Client: How does a small protein grip a surface that mixes exposed backbone, aromatic and oily side chains, and scattered charges? My target is a GAF domain-containing protein from Ammoniphilus.

Target: MSMAADIVTLELIAAVHQVTEVDQTTYDHLVHRLQNQVAHFDWVGIYLLDSLNEYDLKASSGDQMPESIARKAILQVPITSSCEEVLGRITVTSKTAIAFDESDYTSLEALAYEIGKKVEQSLKNHQ

Starting minibinder: MKKLRVEAGEQYKPGKHLYLVAVFNEDGNVVQFIEVDAADFDDLEEAAEYVKEELEDDYEVTIIR

In silico complex, binder last:
Amino acid sequence: MSMAADIVTLELIAAVHQVTEVDQTTYDHLVHRLQNQVAHFDWVGIYLLDSLNEYDLKASSGDQMPESIARKAILQVPITSSCEEVLGRITVTSKTAIAFDESDYTSLEALAYEIGKKVEQSLKNHQ
Amino acid sequence: MKKLRVEAGEQYKPGKHLYLVAVFNEDGNVVQFIEVDAADFDDLEEAAEYVKEELEDDYEVTIIR
Repeated sequence: MSMAADIVTLELIAAVHQVTEVDQTTYDHLVHRLQNQVAHFDWVGIYLLDSLNEYDLKASSGDQMPESIARKAILQVPITSSCEEVLGRITVTSKTAIAFDESDYTSLEALAYEIGKKVEQSLKNHQ
Repeated sequence: MKKLRVEAGEQYKPGKHLYLVAVFNEDGNVVQFIEVDAADFDDLEEAAEYVKEELEDDYEVTIIR
């Protein structure tokens, strides 16, 4: 049975709150839990922008995002700073053409917001 | 000159109809995402072509498929 995205993301938000900084283990946990527990999340990735303002895939539930995205549904939410600057993105694909709804979007948006707070704090801590 | 490849797909966003154009480097890794309004294009191929033309000033660009 599939869990609803809002339930899964609430659990993951709690997990993000438990850590001082989001490390690689946490990123891996987030993508694998989303993919494993939400049936229509077929691939999940977390991208962060690097110093050259290019995306770097920090974690994924599988390989890199497949180049053949034309036949997949895509849901993408920004990971933002307190100033709403984009720090990264959470990207989800589904093999089902009409896969996503507003609850999926708002749930991932809430998770991305919490990740963004931790990423921003980590950047400040390493100045 | 760097070589890039682009592919467009349908992106879900509440209240919007968007195409997402992913930009891949030579290694097959995504380096950029470009959102475009699907209303401005006939299909995904036209959206990919638009992004390709935007990038060609600085890169050699091909479209996936």

Consultant: It has to replace the hydrogen bonds that water supplies while covering the nonpolar parts. Every structure and binding effect here is a model's prediction, with no assay behind it. At the start, binder Y12 lies against target F100, D101, E102 and Y105, binder F33 against target Y47, Y55, M65, Q76 and R89, and binder E7 along the target's 68–70 loop. Each step mutates the incumbent, the best binder so far.

Client: What is the predicted verdict on Q11W/F33H: tighter, looser or the same?

Consultant: Far looser in the model, with no reliable pose. Binder Q11 only grazes the target, whereas F33 touches five residues. A smaller, more polar histidine may suit that partly aromatic patch poorly, though the bulky tryptophan could also be responsible.

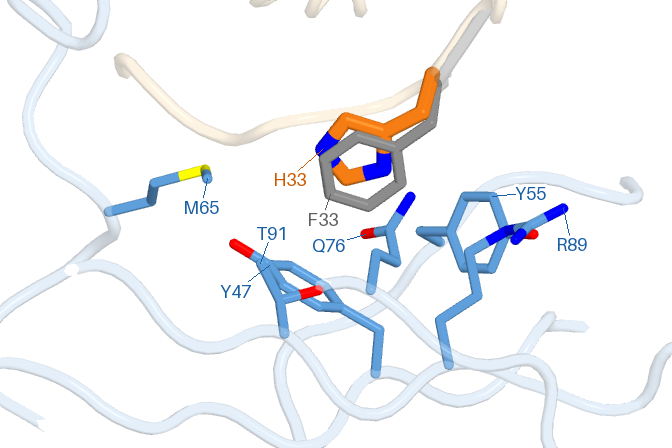
F33H laid onto the earlier pose near target Y47, Y55 and M65, with the old side chain gray, the new one orange and target residues blue. These views use one predicted model apiece and draw its polar contacts as dashes; the discussion ignores those that don't recur across predictions.

Client: If we swap in V31N/Q32L, does the modelled hold change?

Consultant: Not really, so the incumbent stays. Binder position 31 gives up its packing on target E54 and backbone bond with Y55, and position 32 loses its hydrogen bond to the backbone of target N53. A new backbone bond between binder A8 and target R71 may help compensate.

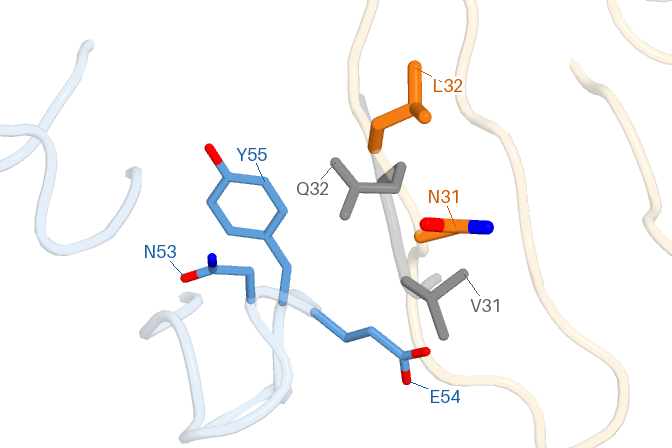
V31N/Q32L beside target N53, E54 and Y55.

Client: Would Y12V/E35K be expected to raise or lower binding?

Consultant: It is predicted to lower it sharply; no dependable pose emerges. Valine is probably too short to cover the target's F100-to-Y105 patch as tyrosine does. Lysine also puts a positive charge where binder E35 pairs with target R89. Either could do the damage.

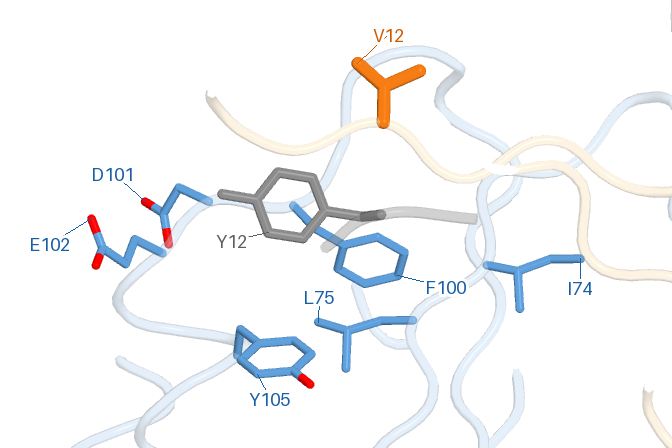
Y12V laid onto the earlier pose near target F100, E102 and Y105.

Client: Gain, loss or no change from K2R/Q32N?

Consultant: A predicted gain, and this becomes the incumbent. Binder R2 keeps the salt bridge to target E54, while N32 loses the bond to target N53 and merely brushes Y55. Arginine's broad charged group may pair better, but the contacts don't clearly explain the improvement.

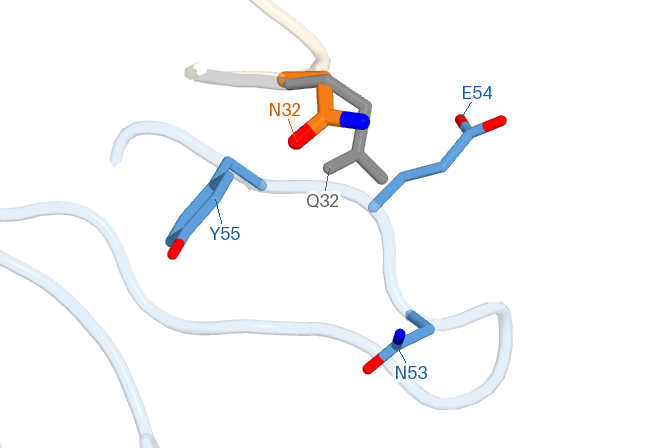
Q32N beside target N53, E54 and Y55.

Client: And the verdict on F33M/L44Y?

Consultant: Much looser, by prediction. Binder M33 still reaches target Y47, Y55 and R89, but not M65 or Q76, suggesting that a flexible chain fills this patch less well than a flat ring. Binder position 44 touches target A70 either way. Despite some new contacts elsewhere, binder E10 loses its backbone bond with target I74.

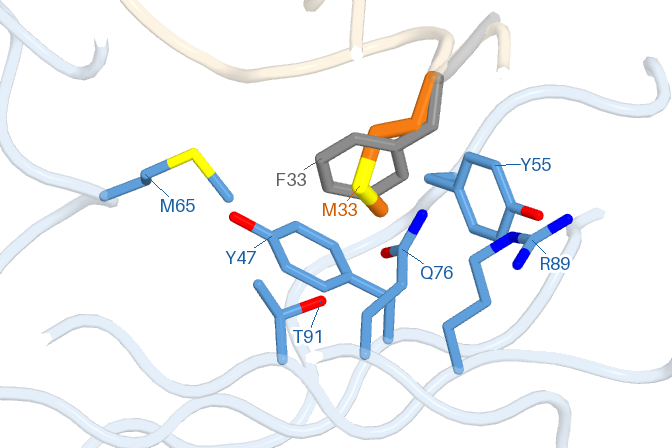
F33M among target Y47, Y55, M65, Q76 and R89.

Client: Does E7T/E35Y hold on any differently in the model?

Consultant: Yes, it is predicted to lose much of its hold. Binder E7 hydrogen-bonds to the backbone of target S68, I69 and A70; threonine, probably too short, only rests on A70. Binder Y35 trades a salt bridge for hydrogen bonds to target Q76 and R89. The pose shifts, and binder R2 parts from target E54.

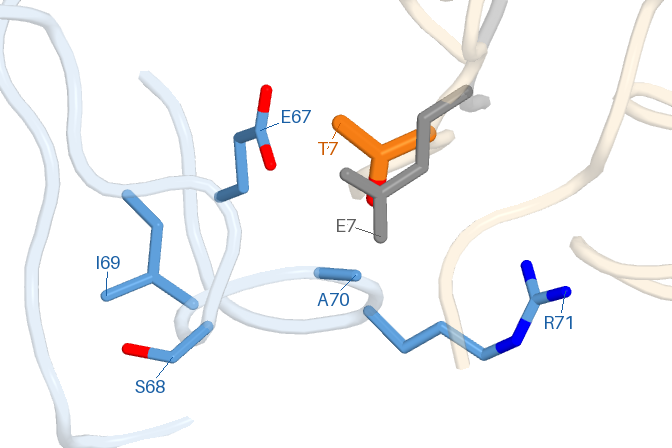
E7T at the target loop containing S68, I69 and A70.

Client: Is E7R/E10N predicted to raise or lower binding?

Consultant: The prediction is that it lowers it greatly. Of the three loop hydrogen bonds, binder R7 keeps only the one to target I69. Arginine donates hydrogen bonds but cannot accept them from backbone NH groups, which may matter here. Binder N10 preserves the backbone bond with target I74, but binder R2 and V31 lose their links to target E54 and Y55.

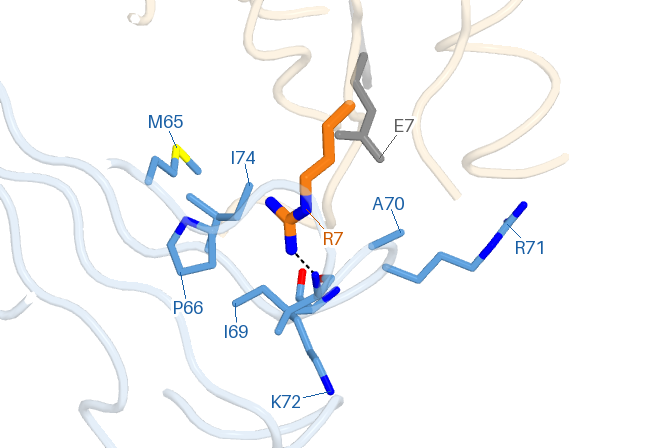
E7R near target I69, A70 and R71.

Client: Gain or loss from G28K/N29Y?

Consultant: A predicted loss, though milder than the earlier ones. Binder K28 adds contact with target E67, while Y29 still lies against target Q64 but lacks asparagine's hydrogen bond to it. Losing that bond, or glycine's freedom in the loop, may outweigh the added contact.

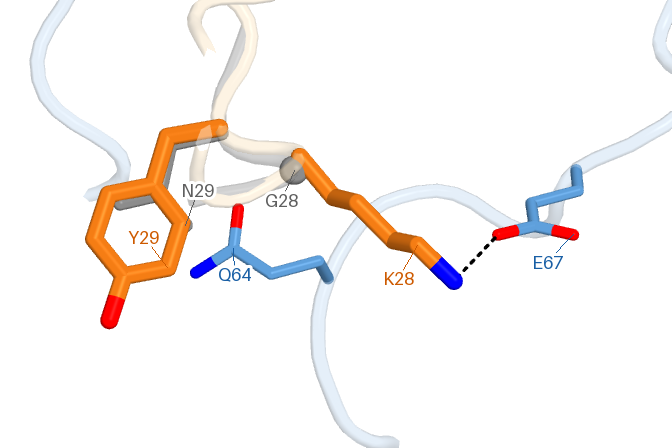
G28K/N29Y beside target Q64 and E67.

Client: Is the prediction tighter or looser with R2K/F33Y?

Consultant: Far looser in the model, without a trustworthy pose. Binder K2 already pairs with target E54 in the starting design, so suspicion falls more on Y33, whose hydroxyl needs room and a partner in phenylalanine's patch. The pair doesn't isolate it, though.

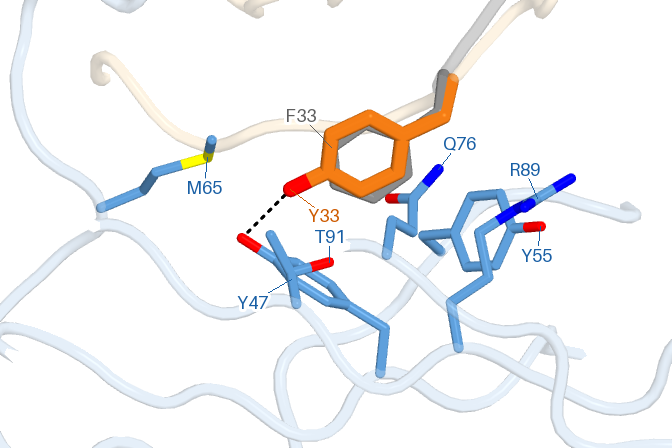
F33Y among target Y47, Y55, M65 and Q76.

Client: If we swap in Q11N/F24H, does the computed grip change?

Consultant: Yes, the predicted grip is much weaker. Binder position 11 skims target I74 and Q76 before and after, and position 24 loses a faint touch on target M65. Those small changes explain little, but farther away binder R2 loses target E54 and binder L44 leaves target A70.

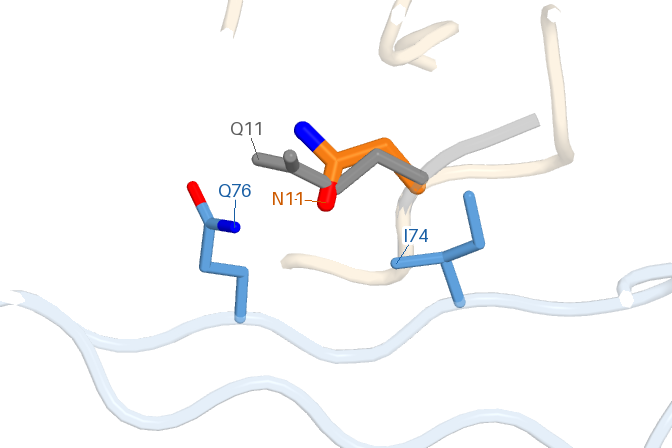
Q11N near target I74 and Q76.

Client: Which way would Y12W/F33M be expected to move binding?

Consultant: Far down, with no credible pose. Besides packing, binder Y12 hydrogen-bonds to the backbone of target E102, and tryptophan's larger ring may not reproduce that geometry. M33 also removes the ring facing target Y47 and Y55, so the blame can't be divided.

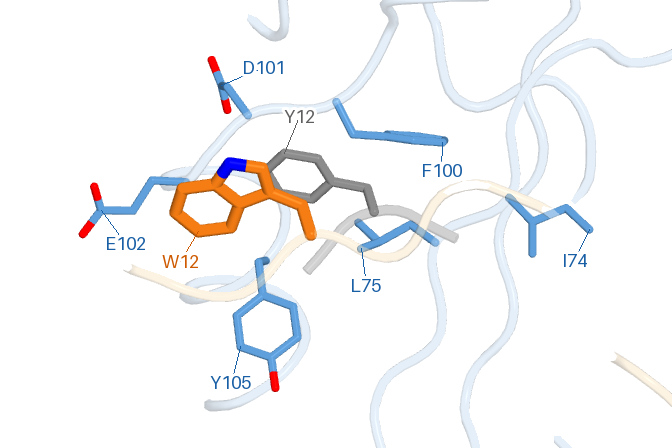
Y12W near target F100, D101, E102 and Y105.

Client: Gain, loss or no change from Y12R/A22G?

Consultant: A large predicted loss, again without a settled pose. Target D101 and E102 might seem to invite arginine, but tyrosine's shape may count for more than charge. Binder A22 hardly meets target I69, yet glycine could loosen the binder's own strand.

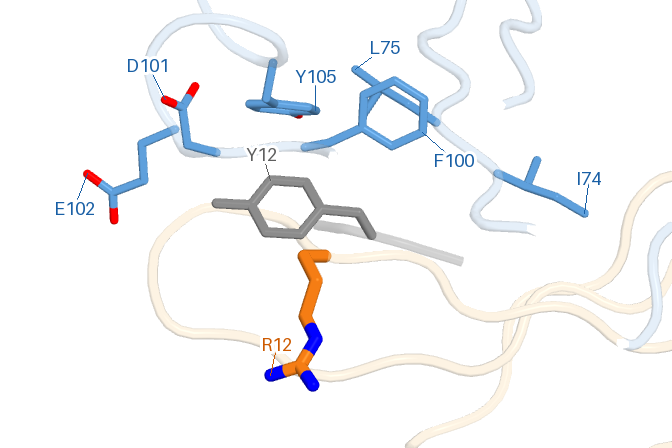
Y12R near target F100, D101, E102 and Y105.

Client: Your verdict on E10S/F33Y?

Consultant: Predicted to be far looser. Binder S10 keeps the backbone bond with target I74. Y33 gains a hydrogen bond to target Y47 but stops packing on M65 and R89, and binder V30 also loses M65. Both variants with Y33 fare badly, suggesting that the hydroxyl disturbs the fit.

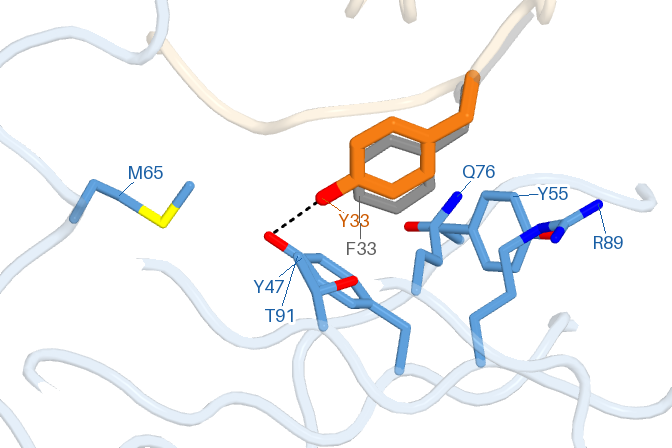
F33Y with target Y47, Y55, M65, Q76 and R89.

Client: Does Q11L/E60D change the modelled hold?

Consultant: Yes, it is predicted to hold better and becomes the incumbent. Where glutamine barely reaches the target, binder L11 nestles against target I74 and L75, plausibly shielding their oily surfaces from water. Binder position 60 has no lasting target contact either way, making leucine the likelier cause, though it isn't tried alone.

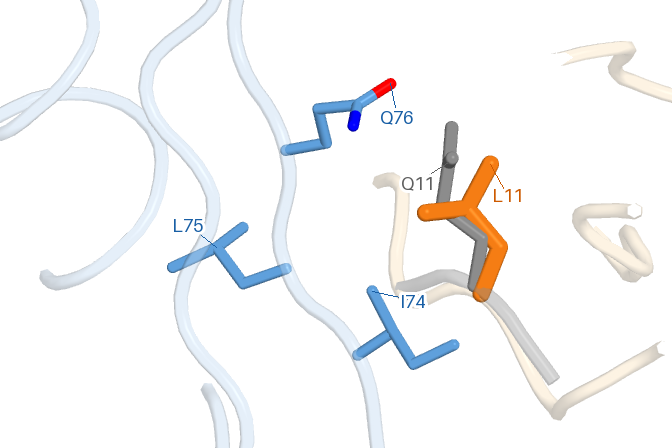
Q11L beside target I74, L75 and Q76.

Client: Would E7Q/E10P be expected to raise or lower binding?

Consultant: It is predicted to raise it, so both mutations carry forward. Binder Q7 bonds to the backbone of target E67, S68 and I69, and now packs on A70 too. Its amide has glutamate's reach but can both donate and accept hydrogen bonds. Binder P10 keeps the backbone bond with target I74, adds contact with K72 and may stiffen the strand. Either could contribute.

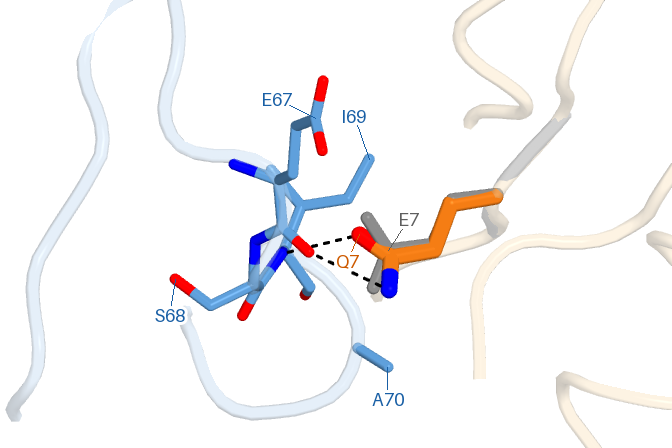
E7Q along target E67, S68, I69 and A70.

Client: Gain, loss or no change from K13R/N25D?

Consultant: Essentially no predicted change, so the incumbent stays. Binder R13 rests on target Y105 as lysine does, but brings its positive charge near target R89. Binder position 25 stays without a steady contact.

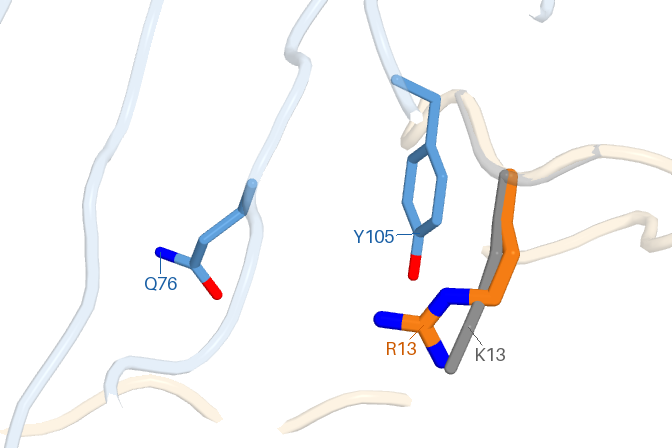
K13R near target Q76 and Y105.

Client: Which design is best overall?

Consultant: The one carrying K2R/E7Q/E10P/Q11L/Q32N/E60D. Its modelled interface is confident, and it is predicted to bind far better than the start.

Final binder: MRKLRVQAGPLYKPGKHLYLVAVFNEDGNVVNFIEVDAADFDDLEEAAEYVKEELEDDYDVTIIR

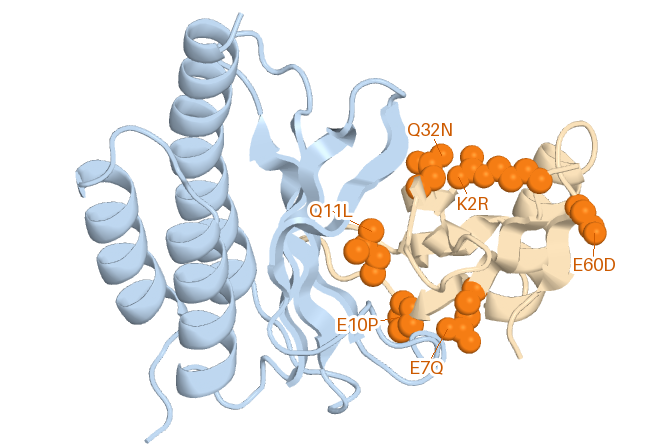
The final complex, with the target pale blue, the binder pale orange and side chains that differ from the start as orange spheres.

Client: So what does this target want?

Consultant: The predictions favor keeping two aromatic anchors on the binder: Y12 against the target's F100-to-Y105 patch, and F33 against target Y47, Y55 and M65. Between them they favor glutamine at binder position 7 for the target's loop backbone, proline at 10 and leucine at 11 along target K72 to L75, and backbone pairing with target I74. At the edges, the best design has R2 and R5 facing target E54 and E67, and N29 bonding to target Q64.

They argue against replacing either anchor, even with another aromatic, and against threonine or arginine at binder position 7. Since every mutation comes with a partner, these preferences remain inferences.